Interviewer: The target is the thiamine biosynthesis protein ThiS from Eubacteriales: MIQINGNEAMQADGMSIADYLQSEGYVLSHIAVERNEVIVSKKDYTDTRIQDGDVIEIVQFMGGG

The starting antibody Fv is: VH: QVQLVQSGAEVKKPGASVKVSCKASGYKTRANVRHWVRQAPGQGLEWMGYIVNGIDELEYNQKFKDRVTMTRDTSTSTVYMELSSLRSEDTAVYYCARNDYNHNFMAYWGQGTLVTVSS VL: DVVMTQSPLSLPVTLGQPASISCRSSQSLLNSNGINYLHWFQQRPGQSPRRLIYKASNRFSGVPDRFSGSGSGTDFTLKISRVEAEDVGVYYCSQNFETEITFGGGTKVEIK

Predicted complex (target, then binder):
Amino acid sequence: MIQINGNEAMQADGMSIADYLQSEGYVLSHIAVERNEVIVSKKDYTDTRIQDGDVIEIVQFMGGG
Amino acid sequence: QVQLVQSGAEVKKPGASVKVSCKASGYKTRANVRHWVRQAPGQGLEWMGYIVNGIDELEYNQKFKDRVTMTRDTSTSTVYMELSSLRSEDTAVYYCARNDYNHNFMAYWGQGTLVTVSS
Amino acid sequence: DVVMTQSPLSLPVTLGQPASISCRSSQSLLNSNGINYLHWFQQRPGQSPRRLIYKASNRFSGVPDRFSGSGSGTDFTLKISRVEAEDVGVYYCSQNFETEITFGGGTKVEIK
């Protein structure tokens, strides 16, 4: 099972973090990603793949506009 | 059950500084946004800025940028707001607030810290 | 800065009757994904503010369903279908569409 922000997200299996964030419409400069309790550096978003068992938190710190 | 516990009330003289703390507990993620919002007696809410615990991101309201400093101690999930060059109009209750797990804006609020600036 | 204007400033209501609070923004709070970045908070006397409604119309968990939010763009409304004694307090709208977060001036709800 994959959890993103507390919700099951098996559709994300195998996607890069970058591709997932884009598909969900996040503005990358407005968020931070924590994967399995570790902050993922933005430079690693394209090379980090979401996989079964991941618990991901997408933290939005800037306004939505 | 996220809890935000702030440091106690302060009495300060004009020209001094105050540093208010806000400790979060009951949440497992490391990165979290902490906002600071103040409320002068009988007045509305005024946003001062945010700092993110766990990463190097912060933003100040331009009104306060020359007098406010926000810092963090990630190991204790504590953030700090320091306001310098205090004036009588800085007398207010200072709140911390944070977004929740689902990004919902300012879902949790601390109990508030009264800062009184008087001669 | 986005200016948030609430009306009325004071709203005396009879217990059991509806209440309606208006919030207007100086610019649209609707983003390209159809989301309004407008939120409502309640501050009971002597208490910290607490969450009510996020993204214009969504109730936070634990908020009674007599509270509802509506509106889009620049015009938003908070309604209480039947006011109860515990609903006394000041209600604030807020926007986080822009980085500079702003609040409305508040609407004080009281029982008459």
């Amino acid at each position: 099972m994959i959890q993103i922000n507390g919700n099951e997200a098996m559709q994300a299996d195998g996607m890069s973090i970058a591709d997932y964030l884009q598909s969900e419409g996040y503005v990358l400069s407005h968020i931070a990603v924590e994967r399995n309790e570790v902050i993922v550096s933005k430079k690693d978003y394209t090379d980090t793949r979401i996989q079964d068992g991941d618990v991901i938190e997408i933290v939005q710190f800037m306004g939505g506009g | 059950q996220v809890q935000l516990v702030q440091s106690g009330a302060e009495v300060k003289k004009p020209g001094a500084s105050v540093k208010v703390s806000c400790k979060a507990s009951g949440y497992k993620t490391r990165a979290n946004v902490r906002h600071w919002v103040r409320q002068a007696p009988g007045q509305g809410l005024e946003w001062m800025g945010y700092i993110v615990n766990g990463i190097d991101e912060l933003e100040y309201n331009q009104k306060f940028k020359d007098r406010v400093t926000m810092t963090r101690d990630t190991s204790t999930s504590t953030v700090y707001m320091e306001l310098s060059s205090l004036r009588s109009e800085d007398t207010a209750v200072y709140y911390c607030a944070r977004n929740d797990y689902n990004h919902n804006f300012m879902a949790y609020w601390g109990q508030g810290t009264l800062v009184t600036v008087s001669s | 800065d986005v200016v948030m204007t609430q009306s009325p400033l004071s709203l005396p209501v009879t217990l059991g009757q509806p209440a309606s609070i208006s919030c207007r923004s100086s610019q649209s709070l609707l983003n390209s994904n159809g989301i309004n970045y407008l939120h409502w908070f309640q501050q009971r006397p002597g208490q910290s503010p607490r969450r009510l409604i996020y993204k214009a119309s969504n109730r936070f968990s634990g908020v009674p369903d007599r509270f509802s939010g509506s509106g889009s763009g620049t015009d938003f409304t908070l309604k209480i279908s039947r006011v109860e004694a515990e609903d006394v307090g000041v209600y604030y709208c807020s926007q986080n569409f822009e980085t500079e977060i702003t609040f409305g001036g508040g609407t004080k709800v009281e029982i008459k």

Where do they meet?

Designer: The site covers target strand residues A32 to E34 and E57 to Q60, nearby loop residues including N5 and I39, and the tail from F61 to G65. The heavy chain, HC, covers the strands and surrounds F61, while the light chain, LC, holds the glycine-rich end. Numbering is sequential along each chain, and residues without a chain label are the target's. All structures and effects here are computed predictions, unconfirmed by experiment.

Interviewer: The first mutant is HC Y101N+N104S, in CDR-H3. What do the original residues touch?

Designer: HC Y101 lies against N5 and G6, and HC N104 has no lasting partner. The modelled interface improves, making this the current lead. HC N101 hydrogen-bonds to target E57, while HC S104 makes no steady contact. An amide suits that carboxylate, though the credit belongs to the pair.

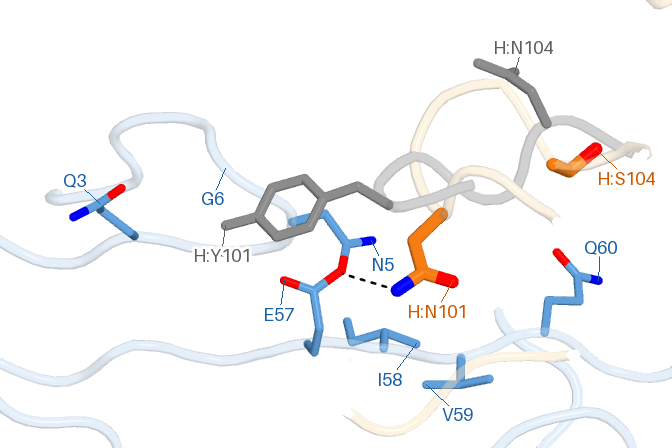
HC Y101N+N104S near target N5, G6 and E57 to Q60, with old side chains gray, new ones orange and target residues blue. In every panel, a dashed line is a polar contact in that particular model; only those that persist from model to model count as bonds in the text.

Interviewer: What about HC A31S with LC F97I?

Designer: HC A31 bonds to E34 through its backbone, and LC F97 rests on G64 and G65, with a backbone bond to G65. The calculation disfavors the pair. Serine adds a bond to E34, but isoleucine only grazes the tail, and HC I55 leaves F61. Those losses may outweigh the gain.

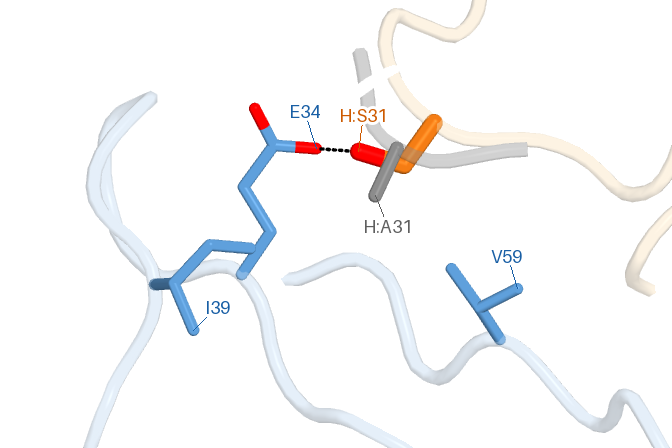
HC A31S beside target E34, I39 and V59.

Interviewer: HC T29, in CDR-H1, only brushes E34 in the current lead. What does HC T29S do?

Designer: The modelled interface holds level. Serine hydrogen-bonds to E34 and touches target E57, and HC N99 gains a bond to the Q60 backbone. Such bonds may merely replace ones to water.

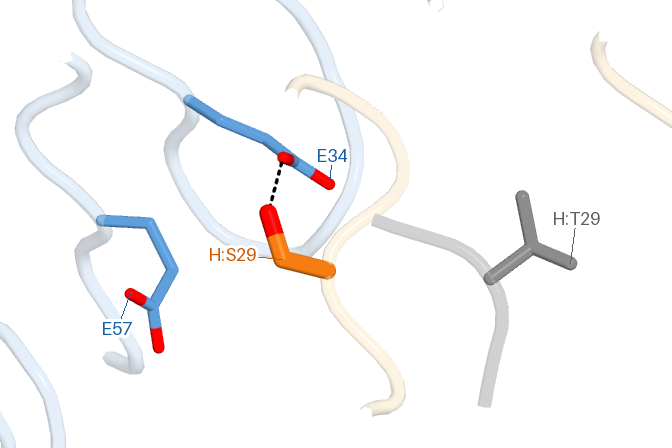
HC T29S near target E34 and E57, with the old binder laid onto the new pose.

Interviewer: And LC F97Y, at the CDR-L3 ring lying on G64 and G65?

Designer: The calculation has no real preference. Tyrosine covers the same glycines, with its backbone bond going to G64 instead of G65. The added hydroxyl seems to contribute little.

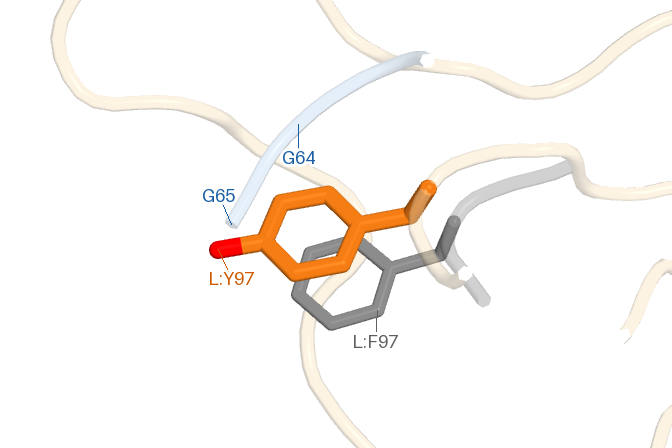
LC F97Y beside target G64 and G65.

Interviewer: HC V52, in CDR-H2, sits against F61. How does HC V52G fare?

Designer: The modelled interface deteriorates sharply, and no reliable binding pose emerges. Glycine probably removes part of the hydrophobic seat for F61, and it may also loosen the loop.

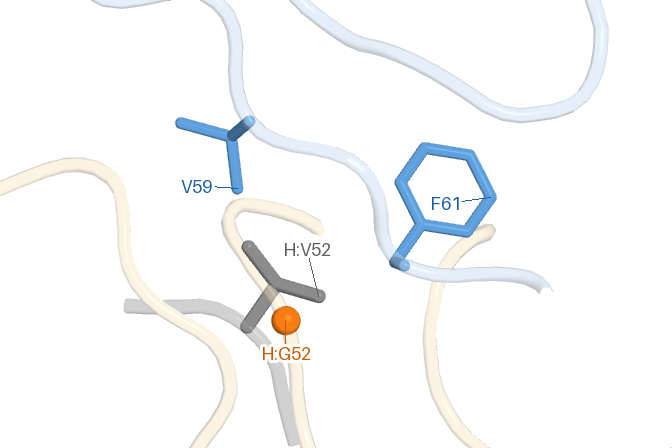
HC V52G near target V59 and F61, with the mutant laid onto the earlier design's pose.

Interviewer: HC K28 forms a salt bridge with E37. What happens with HC K28R?

Designer: Essentially nothing changes in the calculation's verdict. Arginine pairs with target E57 instead, apparently an even trade between acidic partners.

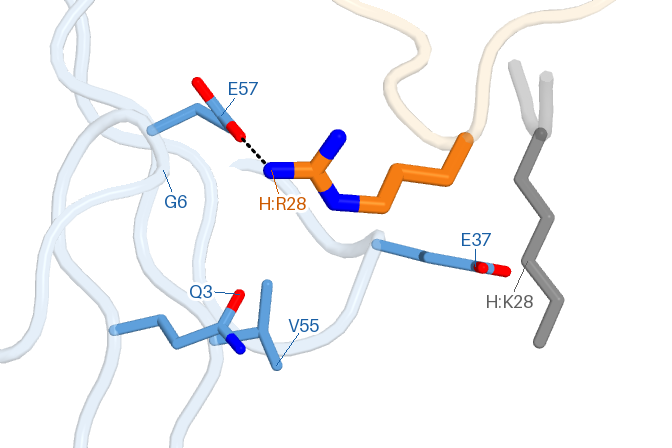
HC K28R among target Q3, G6, E37, V55 and E57.

Interviewer: LC I101, in CDR-L3, has no consistent contact with the target. What about LC I101R?

Designer: It is favored by the calculation and becomes the current lead. Arginine hydrogen-bonds to the F61 backbone, while LC F97 gains a backbone bond with G64 and LC T99 bonds to the G63 backbone. A glycine-rich tail offers mostly main-chain groups, so a long donor that reaches a carbonyl plausibly helps hold it in place.

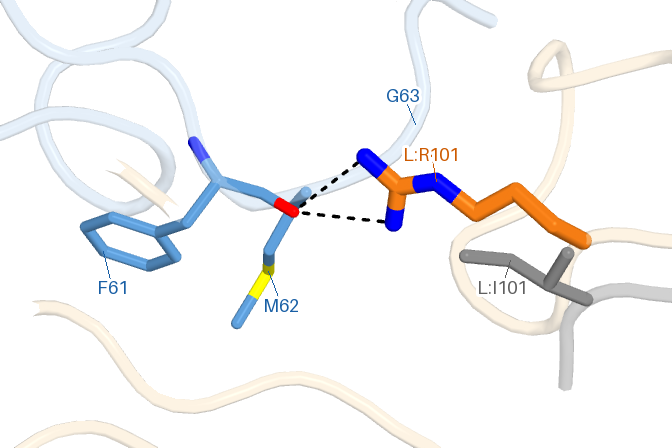
LC I101R beside target F61, M62 and G63.

Interviewer: Suppose that arginine, bonded to the F61 backbone, becomes lysine in LC R101K?

Designer: The modelled interface deteriorates. Lysine keeps the bond, but LC N31, Y37 and N96 lose G64, with the first two shifting to G63. Positive charge alone seems insufficient, and arginine's broad guanidinium group may position the tail better.

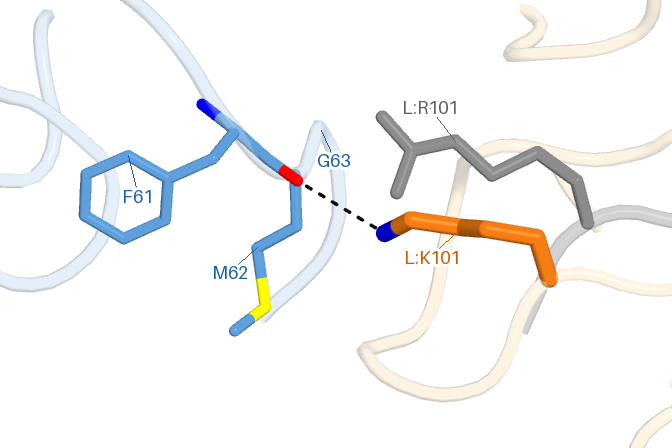
LC R101K beside target F61, M62 and G63.

Interviewer: Next is HC Y50H with LC N96F. What do those positions contribute?

Designer: HC Y50 presses on F61, and LC N96 shares a backbone bond with G64. This mutant is disfavored. Histidine hardly reaches F61, while phenylalanine spreads over Q60 to G63 and moves its backbone bond to G63. LC N31 and T99 lose their tail bonds. Either poorer cover for F61 or a displaced tail could be responsible.

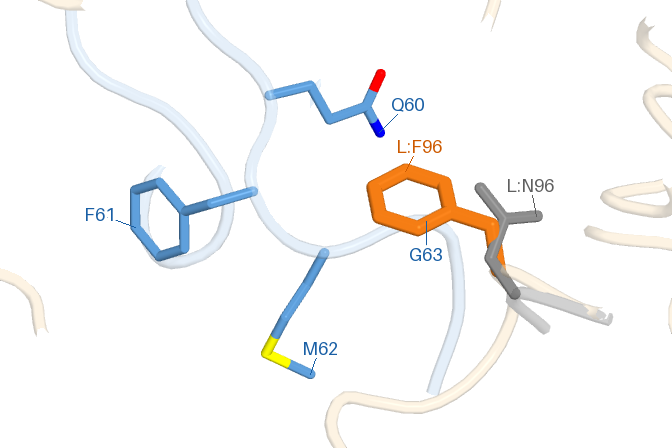
LC N96F alongside target Q60 to G63.

Interviewer: LC Y37, in CDR-L1, lies against G64. How does LC Y37W compare?

Designer: It comes out about even. Tryptophan contacts Q60 and G63 and bonds to the G63 backbone, while LC N31 and N96 switch from G64 to G63. The larger ring seems to rearrange the contacts without a net gain.

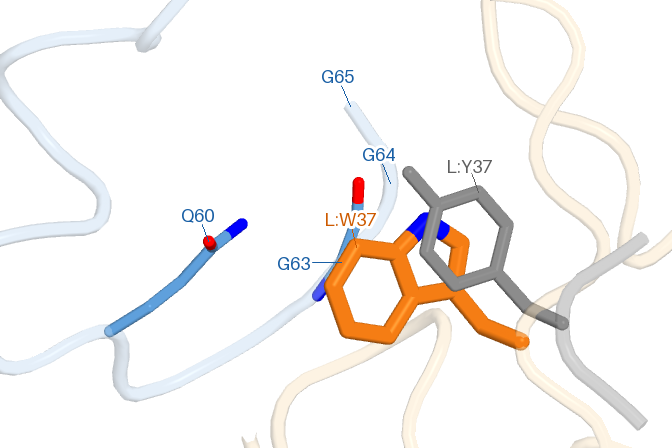
LC Y37W near target Q60 and G63 to G65.

Interviewer: HC S104 just skims Q60. What does HC S104R bring?

Designer: A large deterioration of the modelled interface. Arginine finds no stable partner, and LC T99 loses its G63 bond, although HC H103 and LC F97 gain contacts. That hardly explains so large a drop; perhaps the bulk or charge disturbs CDR-H3.

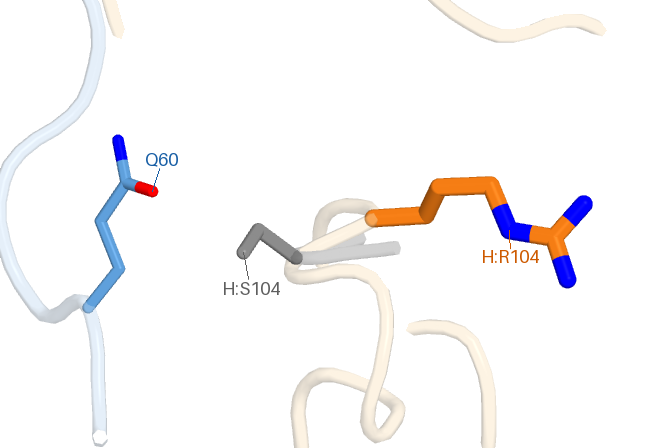
HC S104R near target Q60.

Interviewer: And HC E57I+S104N, replacing a glutamate that touches F61 and that same serine near Q60?

Designer: The calculation rates it much like the current lead. Isoleucine still touches F61, and asparagine settles against Q60. HC T29 and Y50 gain hydrogen bonds, but HC I55 loses A32 and F61, so gains and losses may cancel.

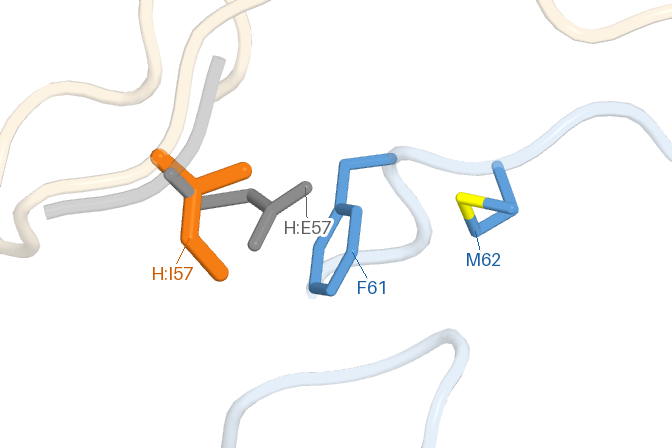
HC E57I beside target F61 and M62.

Interviewer: Back at the tyrosine on G64, what about LC Y37R?

Designer: The calculation disfavors it. Arginine still touches G64, so the contacts give no clear reason. Since tryptophan is tolerated, a flat aromatic face may suit the glycine backbone better than a flexible, charged chain.

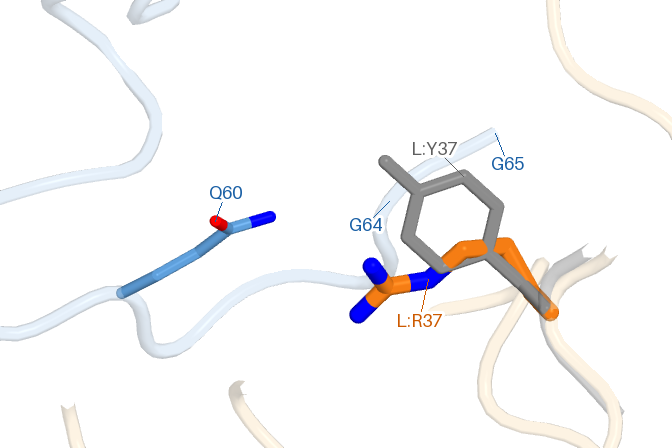
LC Y37R near target Q60, G64 and G65.

Interviewer: HC Y50F takes the hydroxyl off a ring that leans on F61. Does that matter?

Designer: The modelled interface is effectively unchanged. Phenylalanine keeps the F61 contact, suggesting that the ring does the work.

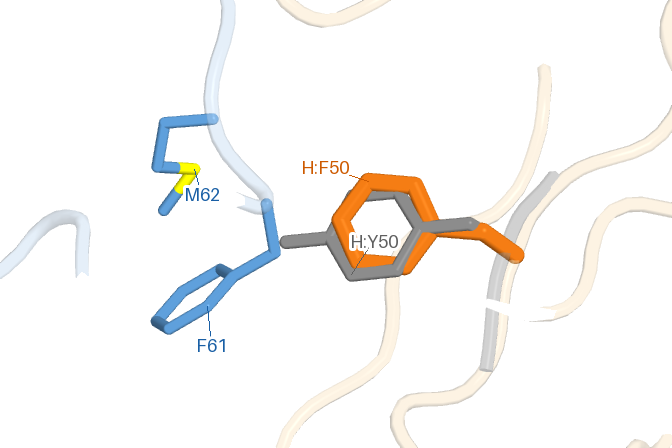
HC Y50F beside target F61 and M62.

Interviewer: HC A31 touches E34 and bonds to it through its backbone. What about HC A31L?

Designer: It is neither favored nor disfavored. Leucine retains the bond and stretches across A32, target V33, E34, I39 and V59, while HC I55 loses A32. This largely hydrophobic patch evidently has room, but covering it brings no clear benefit here.

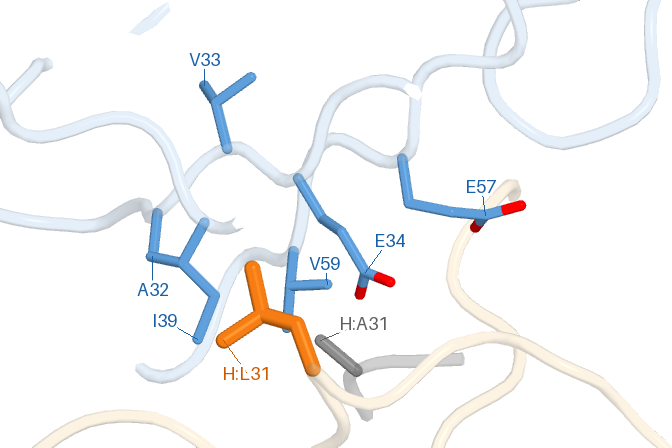
HC A31L among target A32 to E34, I39, E57 and V59.

Interviewer: Its neighbor HC R30 has a salt bridge with target E57. How does HC R30I fare?

Designer: The modelled interface improves, and this is now the current lead. The salt bridge goes, and isoleucine bonds to E34 through its backbone. A branched, less flexible residue may position CDR-H1 better, and an exposed salt bridge is often worth little, though the contacts don't settle the cause.

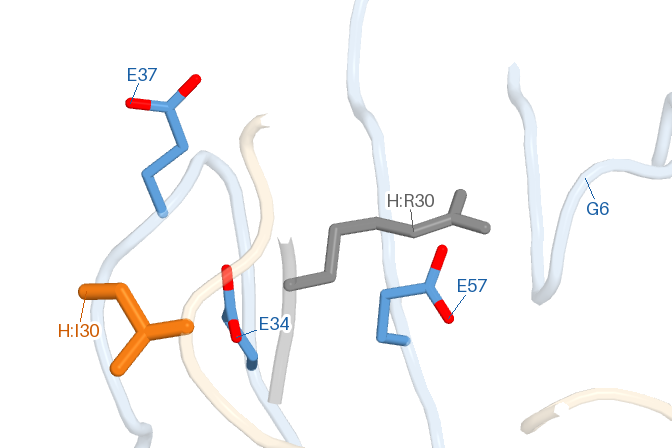
HC R30I near target G6, E34, E37 and E57.

Interviewer: LC F97 now has backbone bonds with G64 and G65 and rests on G65. What does LC F97Q do?

Designer: This replacement is disfavored. Glutamine touches G64 and keeps only the G65 bond. HC N99 and S104 gain bonds to the target backbone, but HC N101 loses target E57 and LC T99 loses G63. A flexible polar side chain may support the tail less well.

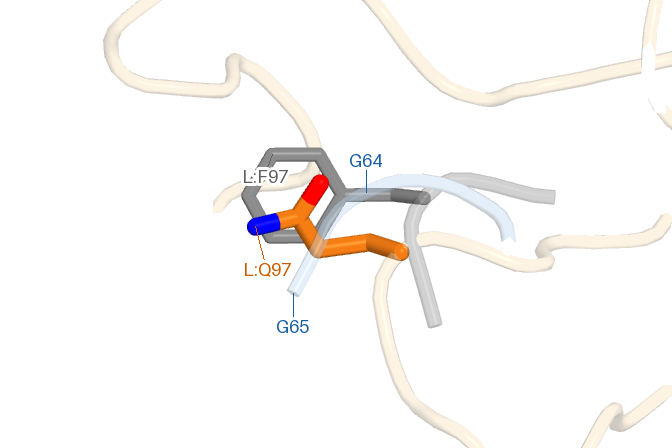
LC F97Q beside target G64 and G65.

Interviewer: What about HC A31L with LC F97L, where alanine meets E34 and V59 and phenylalanine holds the last two glycines?

Designer: The calculation favors the pair, which becomes the current lead. HC L31 again spans A32 to E34, I39 and V59. LC L97 makes only glancing contact, but HC N99 and LC N96 gain bonds to the G65 backbone, so the tail may settle more comfortably. HC A31L was neutral before HC R30I arrived, and LC F97L is never seen alone, so neither can take sole credit.

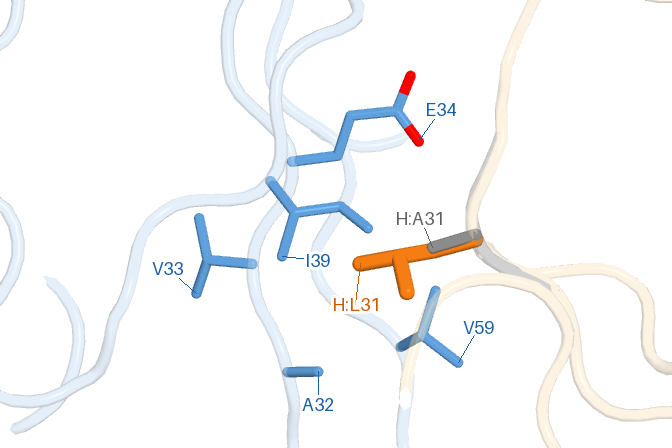
HC A31L against target A32 to E34, I39 and V59.

Interviewer: Which design comes out best overall?

Designer: That one, with HC R30I+A31L+Y101N+N104S and LC F97L+I101R. Its modelled interface is far better than the starting one and is predicted with confidence. Its sequence is: VH: QVQLVQSGAEVKKPGASVKVSCKASGYKTILNVRHWVRQAPGQGLEWMGYIVNGIDELEYNQKFKDRVTMTRDTSTSTVYMELSSLRSEDTAVYYCARNDNNHSFMAYWGQGTLVTVSS VL: DVVMTQSPLSLPVTLGQPASISCRSSQSLLNSNGINYLHWFQQRPGQSPRRLIYKASNRFSGVPDRFSGSGSGTDFTLKISRVEAEDVGVYYCSQNLETERTFGGGTKVEIK

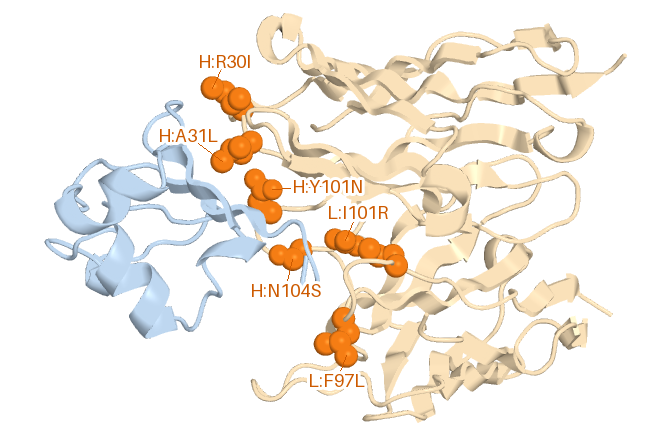
The whole final complex, with the target pale blue, the binder pale orange and side chains that differ from the start as orange spheres.

Interviewer: So what does this target want from a binder?

Designer: The predictions favor a hydrophobic seat for F61, built from HC V33, V52 and a tyrosine or phenylalanine at HC 50. Along the strands, they favor isoleucine at HC 30 and accommodate leucine at HC 31, both bonding to E34 through their backbones. Asparagine at HC 101, favored together with serine at HC 104, supplies a donor for target E57.

For the tail, they favor arginine at LC 101, which ends up bonding to the backbone of F61, M62 and G65, supported by HC N99 and LC N96 and T99. LC 37 does best with an aromatic ring. LC 97 accepts phenylalanine or tyrosine, or leucine in company with HC L31.

The replacements most strongly disfavored are glycine at HC 52 and arginine at HC 104, and the predictions also argue against lysine at LC 101, arginine at LC 37 and glutamine at LC 97. Extra contacts alone often bring no predicted gain; keeping F61 enclosed and the tail's backbone well held seems to matter more.